# Mutating a helical minibinder against a mobilization protein

Target, a mobilization protein from Pseudomonadota (possibly one domain of it): MSEQKTRDSDPKSVARDPRERFVSLANSRVTAAIKQIRLVGNLANKKNYQYESEDALKIIRALQRELDELKEKFKGEEKSESTIFRL

Starting binder, 65 residues: LEEPIRATERMIRTAREIIEILERKKARAGGAEAEGYQNLINAFYELIDALKQWRSRLREALAAQ

The predicted pose of the binder on its target:
């Protein structure tokens, strides 16, 4: 039931606090990022830094984007306390 | 090879900035919420460690050029 409103209807998937829900999601994203970095390292039985450089750059850029999104959301909470952002 | 190293260093910096934000949020939280923030902080430290190992491999490769 994570569908239409995406939050109520399920006590477990709806943490008691929106902050707690977001923290849980962020933890999942960071854990996935760690796994991707370790997978590249495990597949690097190629040992050649050329292969690692290309794959590493793609992986790091994708993860950087996810980290930037997380950082903005954490900062957005601080920002909404003092400043409202509008487009 | 320098591009991937710089990208890795930036990601380490971003992860550290996130940790500082999370430490402030943890300080305002109580109970289970504070523990949730601490678990997330720990995960970012693990991420930084993985990135540092990756950076080390890239630096060794650069030095071998």
């Amino acid at each position: 039931m994570s569908e239409q409103k995406t939050r109520d209807s399920d006590p477990k998937s709806v943490a008691r606090d929106p902050r707690e829900r977001f923290v849980s999601l962020a933890n999942s994203r960071v854990t996935a990022a760690i796994k991707q970095i370790r997978l590249v390292g495990n597949l690097a039985n190629k040992k050649n830094y050329q292969y690692e450089s290309e794959d590493a750059l793609k992986i790091i850029r994708a993860l950087q984007r996810e980290l930037d999104e997380l950082k903005e959301k954490f900062k957005g909470e601080e920002k909404s306390e003092s400043t409202i952002f509008r487009l | 090879l320098e591009e991937p190293i710089r990208a890795t260093e930036r990601m380490i910096r971003t992860a550290r900035e996130i940790i500082e934000i999370l430490e402030r949020k943890k300080a305002r939280a109580g109970g289970a919420e504070a523990e949730g923030y601490q678990n997330l902080i720990n995960a970012f430290y693990e991420l930084i460690d993985a990135l540092k190992q990756w950076r080390s491999r890239l630096r060794e490769a650069l030095a071998a050029q």

The site is largely helical, with a hydrophobic stretch formed by target V30, I34, I37, I60, L63, L67 and F74. Binder helix 1 follows the target from L57 to E81, while helix 2 lies along V23 to I37 and beyond. Salt bridges link binder E17, R24 and E33 to target K71, E78 and R19, respectively.

Every structure and outcome here reflects how a prediction model sees the interface, and none was measured. Each mutant is built on and compared with the working design, the best so far.

## K25L

K25L, in helix 1, is computed to be favorable. The lysine formed a salt bridge with target E77 and a hydrogen bond to the F74 backbone; leucine instead rests against F74, E77 and E78. Nonpolar contact may suit this spot, though a distant salt bridge also appears between binder D49 and target R38. The mutation is kept.

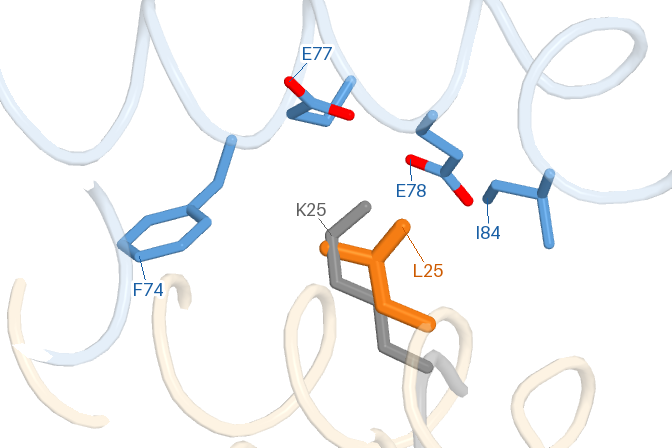
K25L near target F74, E77 and E78, with the old side chain gray, the new one orange and target residues blue. Dashes in these pictures mark polar contacts in a single prediction; a bond that most other predictions lack is treated as absent in the text.

## M11L+L51F

M11L+L51F leaves computed binding about level. In helix 1, L11 retains target I60 and L63 and trades L67 for Q64. In helix 2, position 51 shifts from target I37 to L67, while binder F44 loses target V30 and L67. Gains and losses may cancel, and neither mutation is kept.

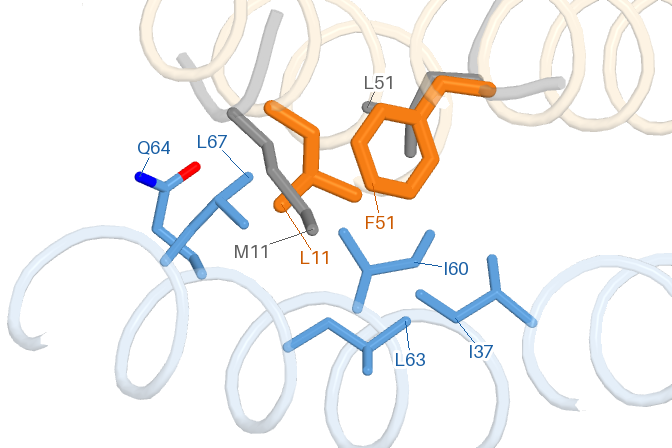
M11L+L51F with target I37, I60, L63, Q64 and L67.

## A7E+R57Y

The A7E+R57Y mutant is expected to be a stronger binder. In helix 1, glutamate reaches target L57 and I60, which alanine only grazed. In helix 2, tyrosine exchanges arginine's hydrogen bond to the target G41 backbone for contact with A44 and N45. Either added surface could be responsible, and both mutations join the working design.

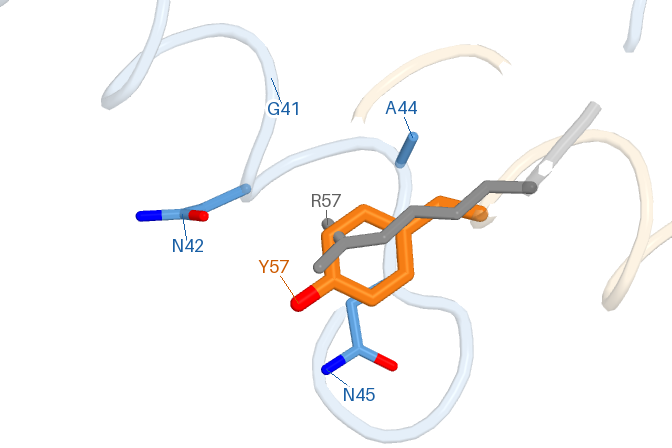
R57Y beside target G41, N42, A44 and N45.

## G36M+F44W

G36M+F44W is strongly disfavored by the calculation. In helix 2, G36 lay near target V23 and N27, and F44 met V30, L70 and F74. The mutant cannot be placed reliably on the target. Crowding is plausible, but neither enlargement can be blamed alone. Both are dropped.

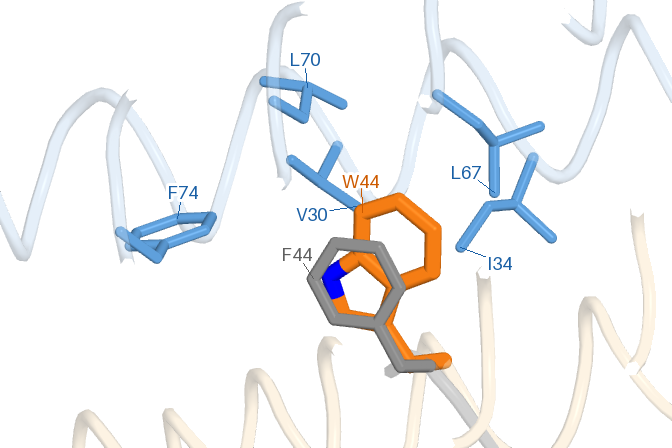
F44W among target V30, I34, L67, L70 and F74.

## A50Q

Computed binding goes down with A50Q, which is discarded. Both side chains touch target R38 from helix 2, but binder E46 loses its backbone hydrogen bond with R38, and binder W54 changes partners. The longer side chain may disturb its neighbors.

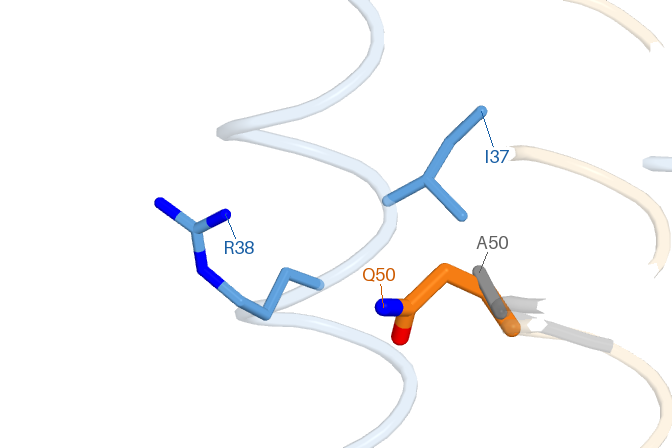
A50Q next to target I37 and R38.

## R10K

R10K is computed to be neutral and is not kept. Lysine stays against target Q64 but lacks arginine's hydrogen bond to it and salt bridge with D68. These polar links from helix 1 appear dispensable.

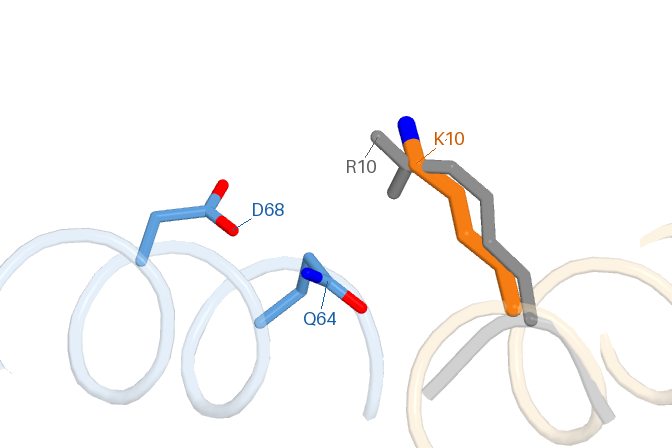
R10K with target Q64 and D68.

## A15V+L22V

A15V+L22V makes little predicted difference. On helix 1, V15 makes fuller contact with target L67 than alanine did, and the shortened residue 22 still reaches F74. Binder L47 loses target L67, perhaps offsetting the gain. The working design stands.

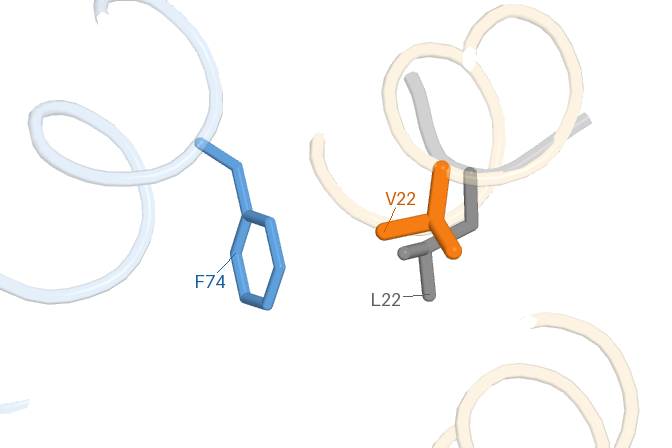
L22V beside target F74.

## R16Y

R16Y is expected neither to help nor to hurt. Neither side chain at this helix 1 position makes lasting contact with the target, which likely explains the tolerance. Arginine stays.

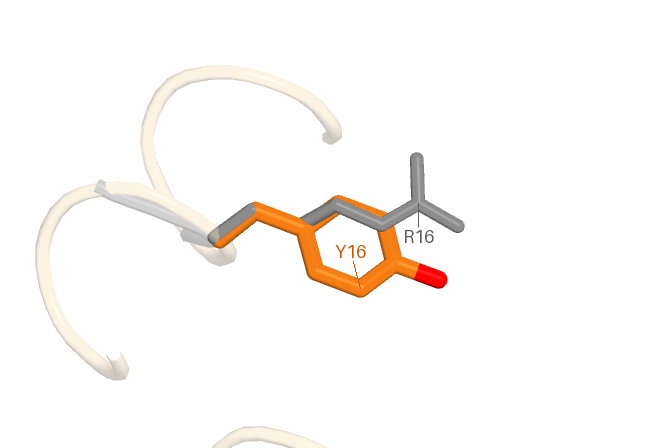
R16Y, with no target residue near enough to draw.

## L25K+Y57R

Computed binding drops sharply with L25K+Y57R, which restores two starting residues. K25 regains its salt bridge with target E77, but R57 only brushes N45, where tyrosine lay against both A44 and N45. Binder E7 is still present, so the result supports keeping L25 and Y57 as a pair, without separating their contributions.

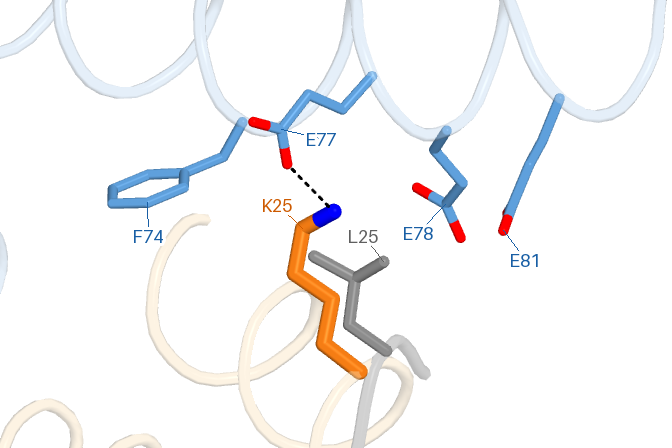
L25K near target F74, E77, E78 and E81.

## L40G

L40G is computed to be highly unfavorable. From helix 2, leucine spanned target A26, N27, V30 and F74, whereas glycine scarcely reaches N27. The mutation probably leaves a cavity and may also loosen the helix. L40 stays.

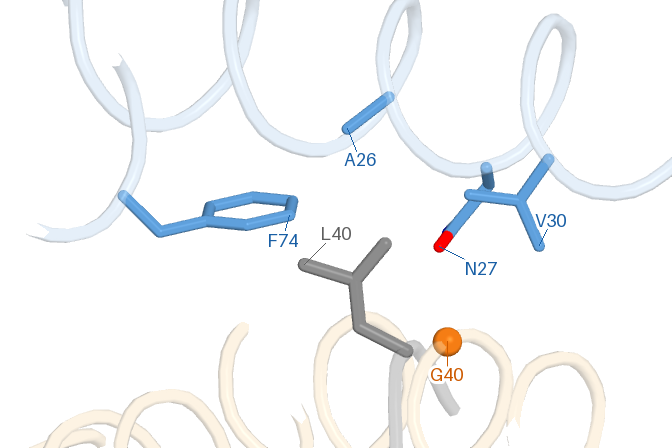
L40G facing target A26, N27, V30 and F74.

## P4M

P4M is expected to hurt considerably and is rejected. Proline sat against target A56 and L57; methionine meets A56 and I60. Despite new contacts elsewhere, binder L1 loses target S53 and binder E3 loses target L57, suggesting that compact, rigid proline helps seat the start of helix 1.

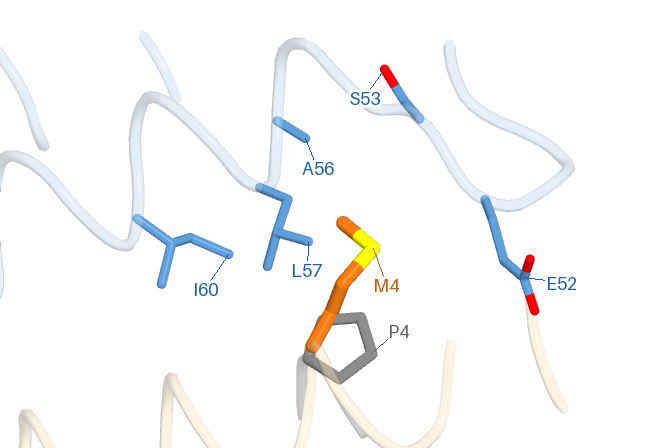
P4M near target S53, A56, L57 and I60.

## I18R

The calculation heavily disfavors I18R. Isoleucine, in helix 1, nestled among target L67, K71 and F74, and no dependable bound arrangement emerges with arginine. A positive charge probably fits poorly on this hydrophobic patch beside a lysine. I18 is retained.

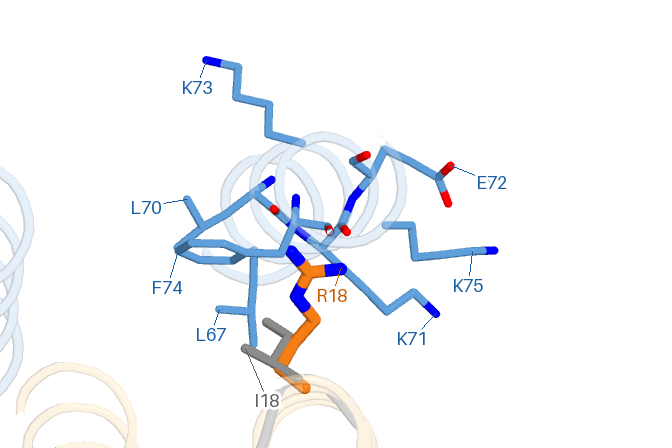
I18R laid onto the earlier design's pose, near target L67, L70, K71 and F74.

## M11L

M11L alone leaves computed binding essentially unchanged. Leucine reproduces methionine's contacts with target I60, L63, Q64 and L67, including the backbone hydrogen bond with Q64. Either hydrophobic side chain seems adequate, and M11 remains.

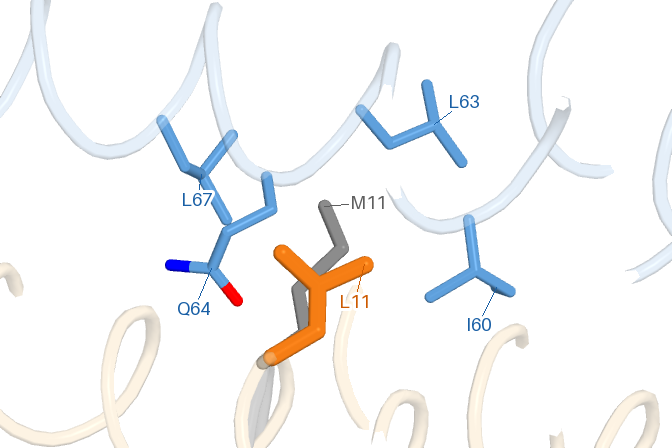
M11L among target I60, L63, Q64 and L67.

## Q53S

The calculation is indifferent to Q53S, which is not adopted. Glutamine in helix 2 only skimmed target R38 and serine has no persistent partner, so there was apparently little to lose.

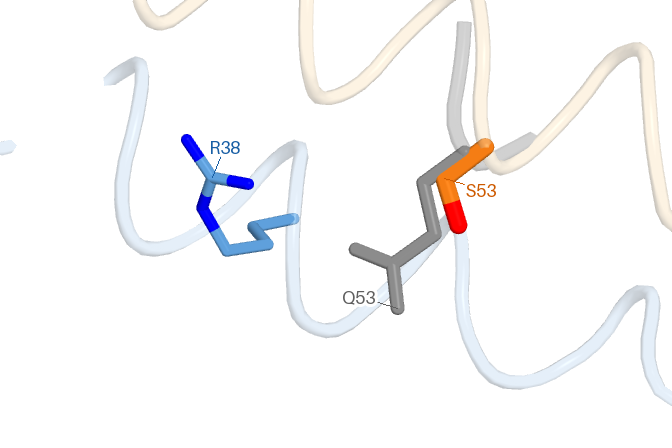
Q53S near target R38.

## L47Y

The L47Y mutant is expected to be a much weaker binder. In helix 2, tyrosine keeps target I37 and L67 but loses I34. Binder E7, T8 and M11 also lose interactions, so the larger, more polar ring may displace helix 1. Leucine stays.

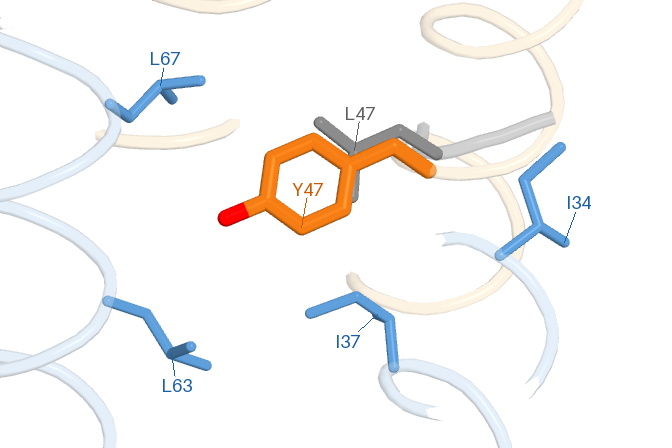
L47Y among target I34, I37, L63 and L67.

## L40A

With L40A, computed binding falls steeply. Alanine makes a backbone hydrogen bond with target N27 but gives up leucine's packing against A26, N27, V30 and F74. Since alanine suits helices, missing hydrophobic bulk explains both position 40 mutants better than glycine's flexibility does. The mutation is dropped.

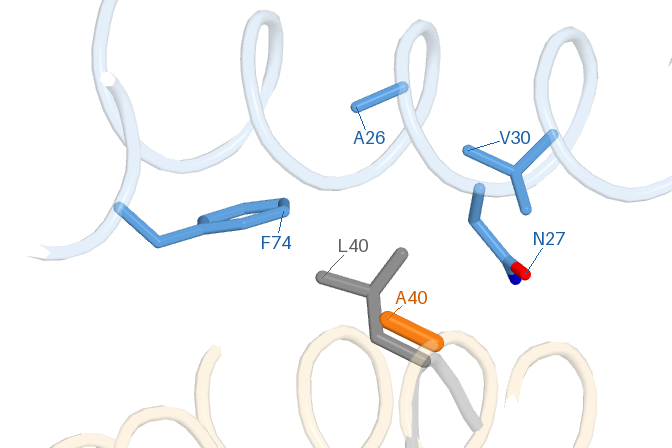
L40A facing target A26, N27, V30 and F74.

## W54M

W54M is favored by the calculation. Tryptophan in helix 2 touched target G41, A44, A56 and I59; methionine touches G41 and I60. Binder Y57 gains target N42 and binder L58 gains target A44, so the slimmer, flexible side chain may let its neighbors settle. M54 enters the working design.

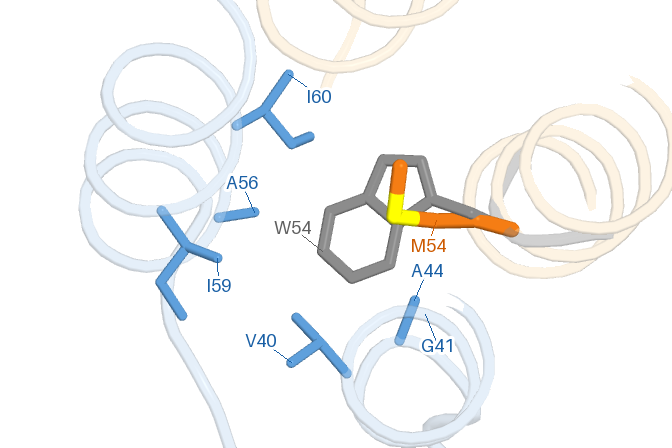
W54M with target G41, A44, A56, I59 and I60.

## S56D+L58F

S56D+L58F is predicted to be roughly neutral. In helix 2, position 56 has no stable target contact either way, while F58 adds target A56 and I60 to leucine's A44 and Y51. Binder E7 and Y57 each lose a partner, possibly balancing this. Neither mutation is kept.

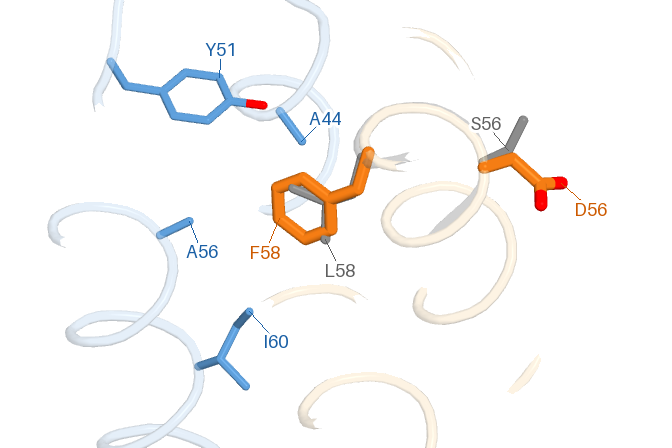
S56D+L58F with target A44, Y51, A56 and I60.

## E7M

Computed binding holds steady with E7M. Glutamate lay against target L57 and R61, and methionine meets I60, R61 and Q64. A negative charge seems unnecessary here, but the working design keeps E7.

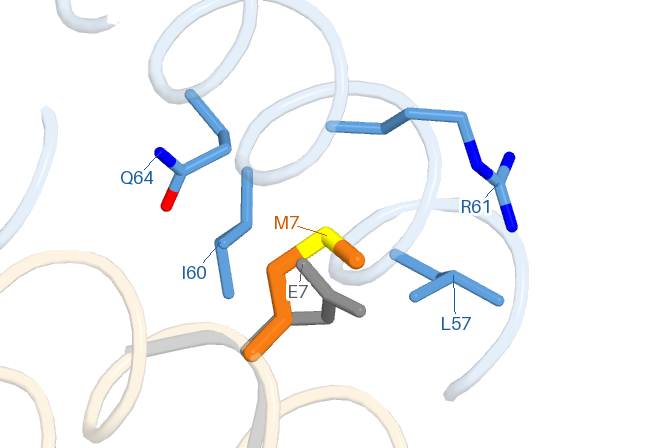
E7M near target L57, I60, R61 and Q64.

## A7E+K25L+W54M+R57Y

The best design overall carries A7E+K25L+W54M+R57Y. It is expected to be a much stronger binder than the starting design, and its interface is predicted with confidence.

Final sequence: LEEPIRETERMIRTAREIIEILERLKARAGGAEAEGYQNLINAFYELIDALKQMRSYLREALAAQ

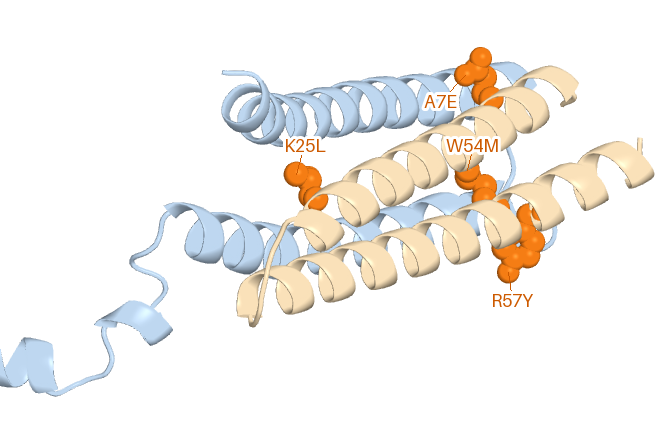
The final complex, with the target pale blue, the binder pale orange and side chains that differ from the start as orange spheres.

## What this target wants from a binder

The predictions favor a closely fitted aliphatic core: binder I18 against target L67, K71 and F74, binder L40 against target A26, N27 and V30, and binder L47 against target I34, I37 and L67. Binder position 11 accepts methionine or leucine, while compact P4 and A50 are preferred to the longer replacements tried.

Toward the ends of the interface, the predictions favor leucine at 25 beside target E77 and E78, and methionine at 54 between target G41 and I60. Tyrosine at 57, against target A44 and N45, also appears useful, although it was only changed alongside other mutations. Binder positions 7, 10, 16 and 53 tolerate the single substitutions tried.

The changes to avoid, by these predictions, are a positive charge at 18, a tiny residue at 40, tyrosine at 47, and enlarging 36 and 44 together. Shape and hydrophobic fit appear to matter more than the salt bridges at binder positions 10 and 25.